What a Helical Patch on an Enterobacterales Reductase Asks of a Small Binder

The surface to be covered is a broad, mostly greasy patch formed by two helices of the target. Leucine, isoleucine, methionine and valine side chains fill its middle. At one end the first of these helices finishes in a more polar corner, where alanine and threonine sit beside aspartate and asparagine. The target is ubiquinol-cytochrome C reductase from Enterobacterales, and the sequence shown may be only one domain of it.

Target sequence: MSIYNDLVRTSFPDASKERLDEIYSNSSDALSGILTGLESVGNLMFWATDNDSCNYSEEMAANDLRNIGDMLMNIMPIARALQDNSANAKDQLRTMERRAGNKLPVKDSDEQNSN

The binder is a minibinder of 74 residues, and two of its helices, helix 1 and helix 3, face the target.

Starting binder sequence: PGPGEEEEERRKRQEVRALVLEILEFLHAVLPLSPDDRAELRQIIDLASEAKDRDDSPQWKEAAQRYMALVHRL

Predicted starting complex, target first:
């Protein structure tokens, strides 16, 4: 069991060509930004070795920091989606428990009121 | 390079190492890594943290190599 299996989509039923293009572009752009940022972290690690002849310029550092910032911008929507998935799964569990009558018996004023 | 220049460069390297460790801890906290990759990143962070204040540390270089290998597997 992994988070990958919980997130992956292998088909997009009823999706238009335009929607499929959008999914492809958004996914490709986010991945590229994340991988580029991860690589820039590695650039910082290597240039921070004990090598006295390091040719790491201020311009290279600024570019790597920009790439890291861009990566963070791509990660935050993914983190929000995970938060929403968690909340939605919890809500569905509550709904299933209510319909199965698994709630502890409570006063007549619980949510079975059809108003 | 002169002694003052070499000391300043060493100080900059150690500051960059501290920044990198903060970034790695953040990535460890937020990336949706598999359990195996999360454990590897933890080991990379621990190895780098042990080595961050040492001049001429092969452990820092090892951490960097393992980090980049992890990134290439993603």
């Amino acid at each position: 069991m992994s988070i990958y299996n919980d997130l992956v989509r292998t088909s997009f039923p009823d999706a238009s060509k335009e929607r499929l293009d959008e999914i492809y572009s958004n996914s490709s752009d986010a991945l590229s930004g994340i991988l580029t940022g991860l690589e820039s972290v590695g650039n910082l690690m290597f240039w921070a070795t004990d090598n006295d002849s390091c040719n790491y310029s201020e311009e290279m550092a600024a570019n790597d920091l920009r790439n890291i910032g861009d990566m963070l911008m791509n990660i935050m929507p993914i983190a929000r989606a995970l938060q929403d998935n968690s909340a939605n799964a919890k809500d569905q569990l509550r709904t299933m428990e209510r319909r199965a009558g698994n709630k502890l018996p409570v006063k007549d004023s619980d949510e079975q009121n059809s108003n | 390079p002169g002694p003052g220049e070499e000391e300043e460069e060493r100080r900059k390297r150690q500051e960059v190492r501290a920044l990198v460790l903060e970034i790695l801890e953040f990535l460890h906290a937020v990336l949706p890594l598999s359990p195996d990759d999360r454990a590897e990143l933890r080991q990379i962070i621990d190895l780098a943290s042990e080595a961050k204040d040492r001049d001429d540390s092969p452990q820092w270089k090892e951490a960097a190599q393992r980090y980049m290998a992890l990134v290439h597997r993603l």

Nothing here was measured at the bench: the structures and the effects on binding are all computational predictions.

In the starting model, binder Leu24, Leu27 and Val20 on helix 1 lie against target Met45, Leu38, Met71 and Leu44. Binder Arg17 reaches the polar corner, with a side-chain hydrogen bond to the backbone of target Ala48. From helix 3, binder Trp60 and Tyr67 hydrogen-bond to the backbones of target Met45 and Leu38. This design is the first template. Each variant below is compared with the current template and replaces it only if it outperforms it in silico.

What follows from the swap leucine 31 to alanine, in the loop after binder helix 1?

Prediction: the variant underperforms the template by a wide margin in silico, so the template stays. Leu31 makes only light contact with target Leu38 and Ile75, and Ala31 has no lasting contact at all. Binder Lys61 picks up target Thr49, which does not make up for it. A likely reason is that alanine offers too little nonpolar surface to cover this spot.

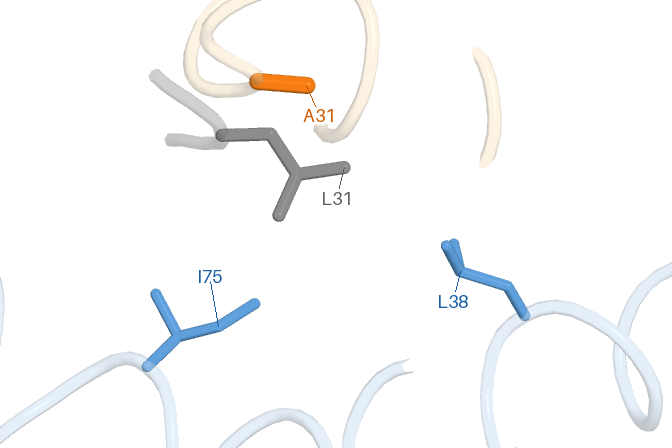
Close-up of leucine 31 to alanine, with the old side chain in gray, the new one in orange, and target Leu38 and Ile75 in blue. These views use one predicted model apiece and draw its polar contacts as dashes; a bond that most other predictions lack is treated as absent in the text.

What if the same loop position takes leucine 31 to methionine, together with tyrosine 67 to threonine on helix 3?

Prediction: this variant also falls far short of the template in silico, and the template is kept. Met31 now rests on target Ile34. Tyr67 had a hydrogen bond to the backbone of target Leu38 and contacts with Leu38, Val41, Gly42 and Met45; Thr67 keeps only Leu38 and Met45. The smaller threonine probably cannot replace the tyrosine ring, although the pair does not show how much each swap costs.

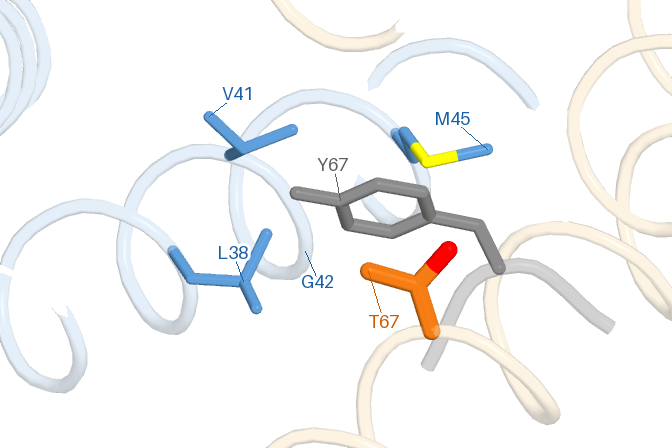
Close-up of tyrosine 67 to threonine, with target Leu38, Val41, Gly42 and Met45.

How does the template respond to arginine 13 to lysine on helix 1 and valine 71 to tyrosine on helix 3?

Prediction: the variant performs about level with the template in silico, so it is not carried forward. Arg13 touches target Ala48, while Lys13 reaches Trp47, Ala48 and Asn51. Val71 touches target Leu38; Tyr71 adds Leu35 and Glu39, plus a hydrogen bond to the backbone of Leu35. Binder Met68 loses target Glu39. Lysine keeps arginine's positive charge, which may help position 13 tolerate the swap, but the contacts do not say why the added ones bring no gain.

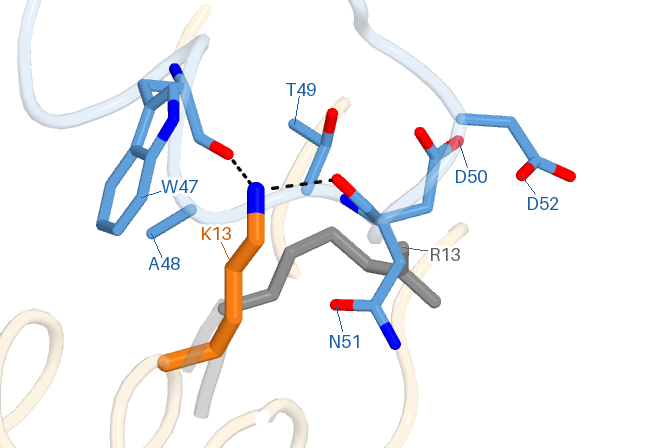
Close-up of arginine 13 to lysine, with target Trp47, Ala48, Thr49, Asp50, Asn51 and Asp52.

Can two nonpolar positions be resized, with leucine 24 to methionine on helix 1 and alanine 64 to leucine on helix 3?

Prediction: the variant underperforms heavily in silico, and the template stands. In the template, Leu24 lies on target Met45, and Ala64 lies on Met45 and Phe46. The variant has no reliably modelled placement, so there are no new contacts to read. Leucine may be too bulky where alanine fits closely, but the two swaps are not separated.

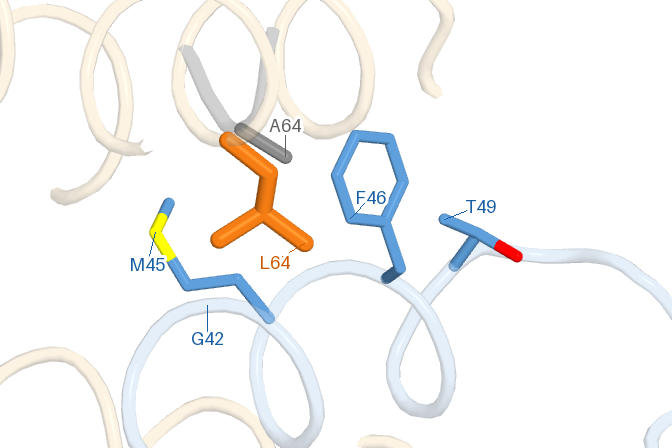
Close-up of alanine 64 to leucine, the variant laid onto the earlier design's pose, with target Gly42, Met45, Phe46 and Thr49.

What do four swaps do together: valine 16 to isoleucine, leucine 31 to tyrosine, alanine 64 to histidine and valine 71 to histidine?

Prediction: the variant underperforms the template in silico, which therefore remains. The binder settles in a different placement. Ile16 touches target Met45, Thr49 and Leu65, where Val16 only grazed Leu44 and Ala48. Tyr31 moves from Leu38 and Ile75 to Leu35. His64 trades Met45 for Trp47 and Asp50, with a hydrogen bond to Asp50, and His71 gives up Leu38 for a hydrogen bond to Glu39. The new polar contacts may not repay the lost nonpolar ones, but no single swap can be blamed.

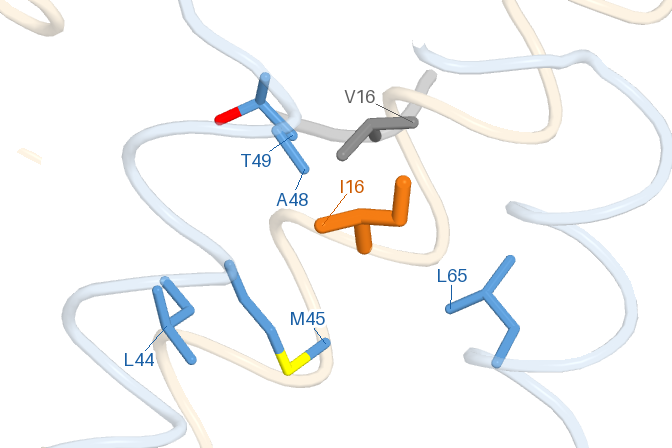
Close-up of valine 16 to isoleucine, with target Leu44, Met45, Ala48, Thr49 and Leu65.

What if glutamate 6 to glutamine, leucine 27 to glutamate, leucine 31 to glutamate and alanine 64 to proline are made at once?

Prediction: this variant does far worse than the template in silico, and the template is unchanged. Glu6 has no lasting target contact to lose. Leu27 rests on target Leu38 and Met71, Leu31 lightly on Leu38 and Ile75, and Ala64 on Met45 and Phe46. No trustworthy placement comes out for the variant. Two negative charges facing such a greasy area are a plausible cause, though the other swaps are not ruled out.

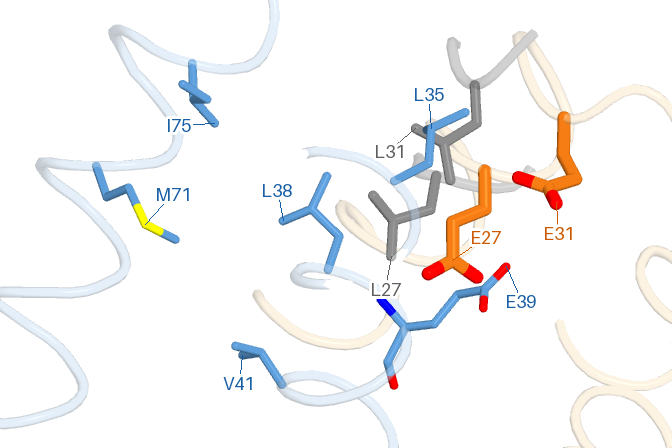
Close-up of leucine 27 to glutamate and leucine 31 to glutamate, with target Leu35, Leu38, Glu39, Val41, Met71 and Ile75.

Does a larger side chain help in isoleucine 23 to phenylalanine on helix 1, paired with serine 57 to threonine on helix 3?

Prediction: no, the variant underperforms in silico and the template carries on. Ile23 lightly touches target Val41 and Ile68; Phe23 lies on Leu38, Val41 and Met71. Residue 57 has no lasting contact either way. The binder shifts, and Phe26, Leu27 and Val30 lose target Leu72, Met71 and Ile75, while Val16 and Arg17 gain Thr49. The bulkier ring may be displacing its neighbors.

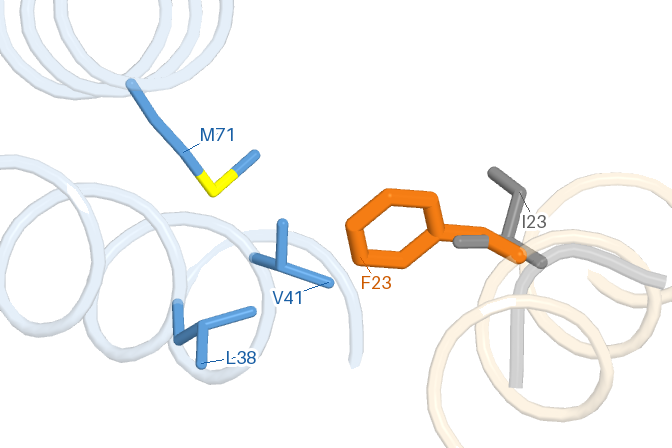
Close-up of isoleucine 23 to phenylalanine, the old binder laid onto the new pose, with target Leu38, Val41 and Met71.

What comes of arginine 13 to histidine, valine 20 to leucine and leucine 27 to phenylalanine on helix 1, with aspartate 55 to lysine in a loop?

Prediction: the template outperforms this variant in silico and is retained. His13 touches target Trp47 as well as Ala48, Leu20 keeps Leu44 and Met45, and Phe27 adds Val41 to Leu38 and Met71. Lys55, like Asp55, has no lasting contact. Binder Phe26 and Val30, however, lose target Leu72 and Ile75. The larger ring at position 27 may cause that loss, but the combination leaves this open.

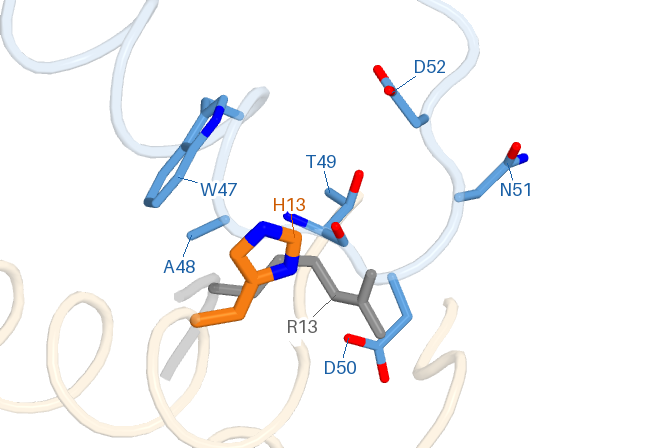
Close-up of arginine 13 to histidine, with target Trp47, Ala48, Thr49, Asp50, Asn51 and Asp52.

What happens with glutamate 9 to arginine and leucine 19 to phenylalanine, both on helix 1?

Prediction: the variant outperforms the template in silico and becomes the new template. Leu19 only grazes target Leu65, while Phe19 lies on Leu44, Leu65 and Ile68. Arg9 makes light contact with target Asn51, where Glu9 had none, and binder Lys61 gains Thr49. The larger nonpolar ring probably covers more of the greasy surface, but the share owed to each swap is unknown.

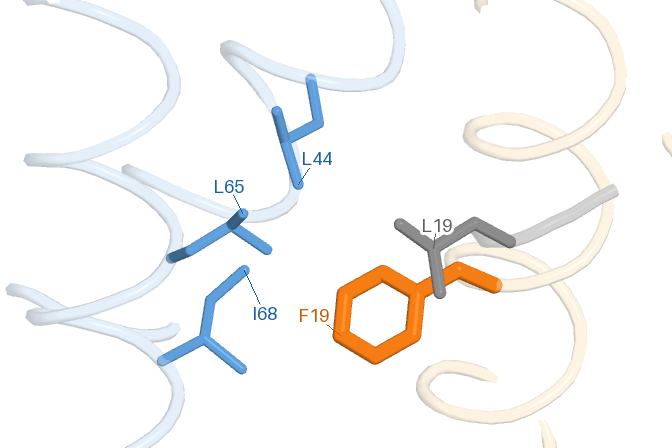
Close-up of leucine 19 to phenylalanine, with target Leu44, Leu65 and Ile68.

With both of those swaps in place, how does arginine 17 to tryptophan on helix 1 fare?

Prediction: the variant underperforms in silico, and the template does not change. Trp17 keeps what Arg17 had, contact with target Ala48 and a side-chain hydrogen bond to its backbone. The losses are next door, where binder Arg13 and Trp60 both come away from Ala48. The bulk of tryptophan may be crowding them.

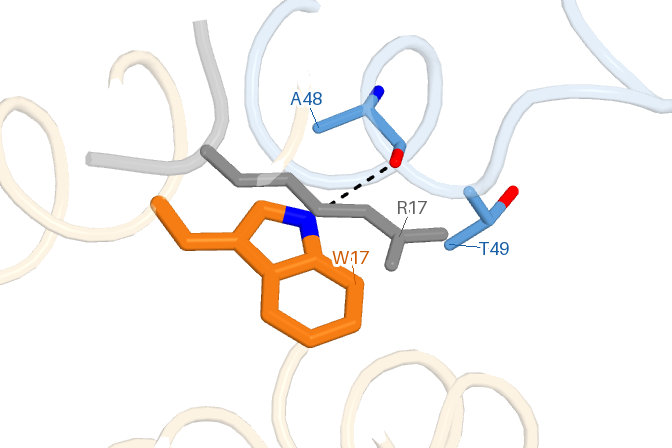
Close-up of arginine 17 to tryptophan, with target Ala48 and Thr49.

What does valine 30 to tyrosine do near the end of helix 1?

Prediction: this variant outperforms the template in silico and takes its place. Val30 touches target Ile75 lightly; Tyr30 touches both Ile75 and Ala79, still lightly, and binder Phe26 gains Met76. This swap is made alone, so the gain belongs to it. The longer aromatic side chain probably extends the cover along the target helix.

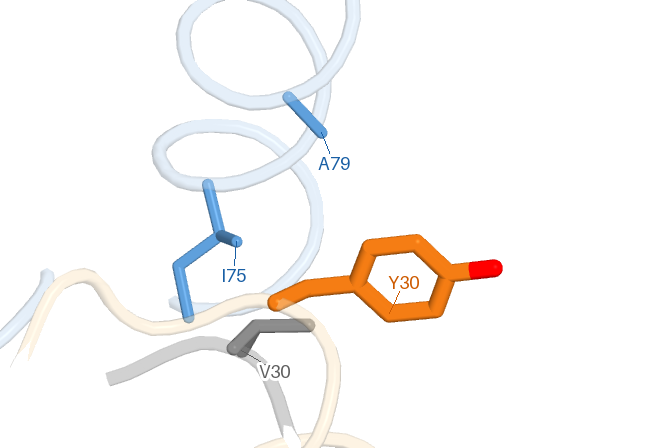
Close-up of valine 30 to tyrosine, with target Ile75 and Ala79.

Can helix 1 accept a charge at its center, with valine 20 to glutamate?

Prediction: the variant underperforms very badly in silico, and the template holds. Val20 lies on target Leu44 and Met45, and with Glu20 the model finds no dependable placement. A negative charge is poorly matched to two nonpolar side chains, which is the likely reason.

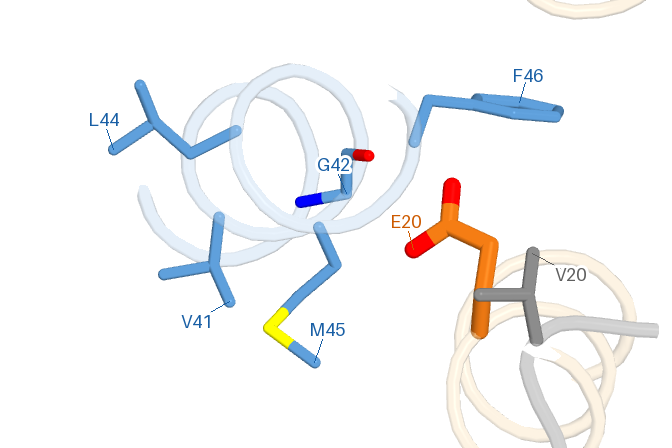
Close-up of valine 20 to glutamate, with target Val41, Gly42, Leu44, Met45 and Phe46.

What if two lysines near the polar corner change, lysine 12 to glutamate on helix 1 and lysine 61 to histidine on helix 3?

Prediction: in silico the variant lands far below the template, which stays. Lys12 has no lasting contact, whereas Glu12 sits against target Glu58. Lys61 grazes Thr49, whereas His61 touches Trp47 and hydrogen-bonds to Asp50. Binder Arg17 loses Ala48, and Trp60 loses Thr49. Two negative charges side by side at Glu12 and Glu58 may hurt, though the pair leaves the blame undivided.

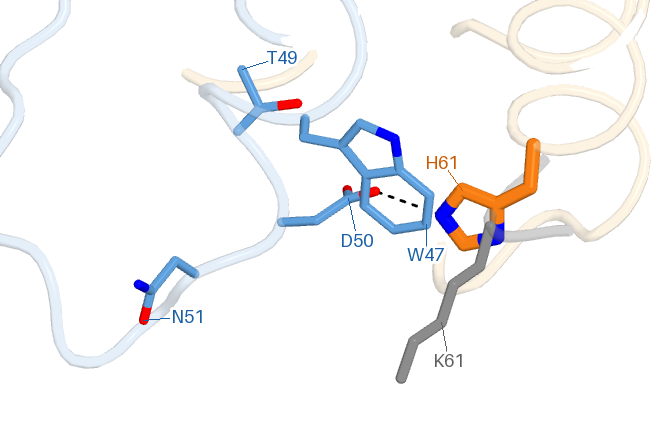
Close-up of lysine 61 to histidine in the paired variant, with target Trp47, Thr49, Asp50 and Asn51.

And lysine 61 to histidine on its own?

Prediction: it still underperforms the template by a large margin in silico, so nothing is carried forward. His61 exchanges the light touch on target Thr49 for contact and a hydrogen bond with Asp50. The binder shifts, and Leu31 loses Ile75. This swap is therefore costly in this template even without Glu12, but the contacts do not account for the size of the drop.

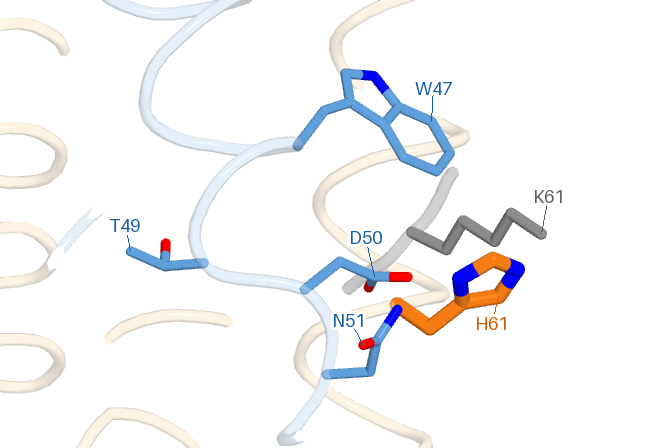
Close-up of lysine 61 to histidine made alone, with target Trp47, Thr49, Asp50 and Asn51.

Does the picture change when lysine 12 to glutamate and lysine 61 to histidine are joined by valine 16 to methionine and glutamate 62 to arginine?

Prediction: yes, this variant outperforms the template in silico and becomes the new one. Met16 touches target Leu44, Trp47 and Ala48, where Val16 had Leu44 alone. Glu12 now grazes Trp47 and Asn51, and His61 lies on Phe46 and Thr49. Arg62 has no lasting contact. Binder Arg17 gives up Ala48 and a salt bridge with Asp50 for a hydrogen bond to the backbone of Thr49, which Ser57 also gains; the backbone of Arg9 bonds to Asn51, while that of Asp56 lets go of Asp50. Methionine's longer nonpolar side chain may help, but the credit belongs to the set.

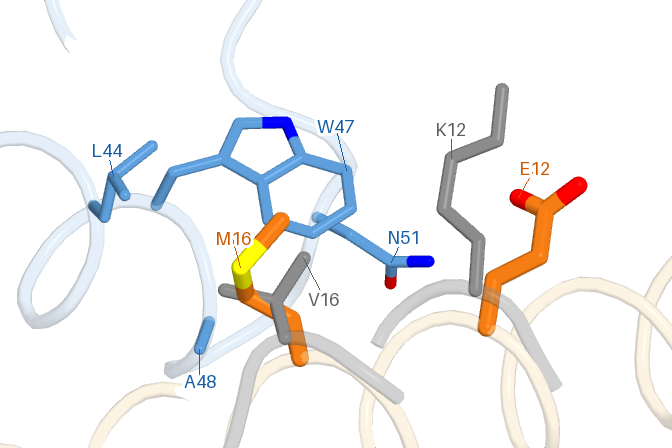
Close-up of valine 16 to methionine and lysine 12 to glutamate, with target Leu44, Trp47, Ala48 and Asn51.

Can a purely nonpolar side chain stand in at position 67, with tyrosine 67 to isoleucine?

Prediction: the variant trails the template by a wide margin in silico, and the template is kept. Ile67 holds on to target Leu38 and Met45 but loses Val41, Gly42 and the hydrogen bond to the backbone of Leu38. Binder Arg9 and Arg17 also lose their hydrogen bonds to Asn51 and Thr49. New contacts, such as binder Pro32 on target Leu7, do not compensate. Isoleucine has neither the ring nor the hydroxyl of tyrosine, which fits the result.

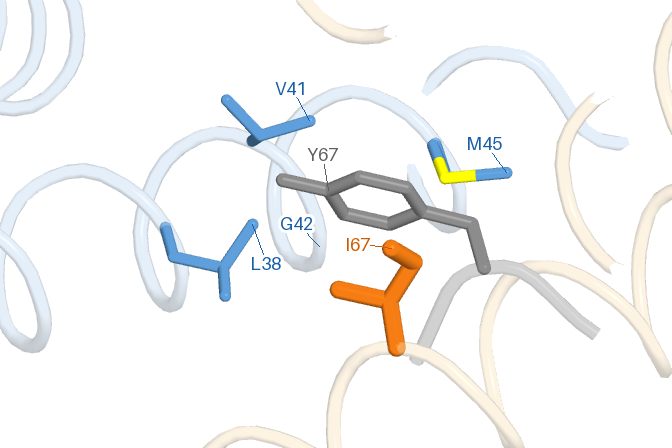
Close-up of tyrosine 67 to isoleucine, with target Leu38, Val41, Gly42 and Met45.

What does glutamine 65 to glutamate do on helix 3?

Prediction: the variant underperforms severely in silico, and the template remains. Gln65 lies on target Phe46, and no reliable placement is found with Glu65. The two side chains are similar in size, so the added negative charge beside a nonpolar ring is the likely problem.

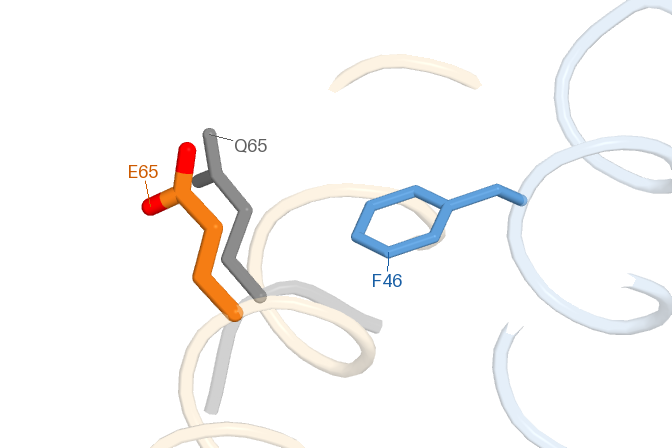
Close-up of glutamine 65 to glutamate, the variant laid onto the earlier design's pose, with target Phe46.

That closes the series. The best design overall is the current template, which carries arginine 9, glutamate 12, methionine 16, phenylalanine 19, tyrosine 30, histidine 61 and arginine 62. It far outperforms the starting design in silico, and its interface is modelled with confidence.

Final binder sequence: PGPGEEEERRRERQEMRAFVLEILEFLHAYLPLSPDDRAELRQIIDLASEAKDRDDSPQWHRAAQRYMALVHRL

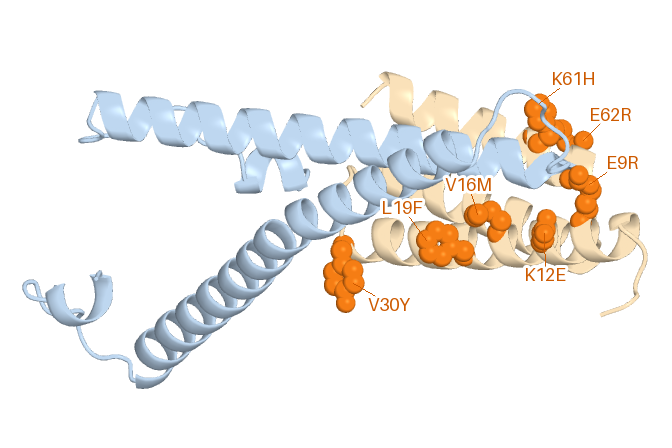
The whole final complex, with the target in pale blue, the binder in pale orange, and the side chains that differ from the start as orange spheres.

What does this target want from a binder? The predictions favor a nonpolar face on helix 1. Position 20 should stay nonpolar, since glutamate there fails alone. Tyrosine at 30 helps by itself, while phenylalanine at 19 and methionine at 16 appear in successful sets without being isolated. Phenylalanine at 23 or 27 appears only in weaker sets, so more bulk is not always better.

In the loop, leucine 31 is worth keeping: alanine fails alone, and methionine, tyrosine and glutamate all sit in losing combinations. On helix 3, tyrosine 67 looks central, with isoleucine failing alone and threonine failing in a pair. Position 65 favors a neutral glutamine over glutamate. Alanine 64 is best left small, as far as mixed sets can show.

At the polar corner, the predictions favor arginine over tryptophan at 17, and lysine at 13 seems tolerable. Histidine 61 depends on its companions, failing alone but present in the best design. Above all, avoid placing negative charge against the greasy center of the patch, and avoid trading tyrosine 67 for a side chain that cannot keep its contacts.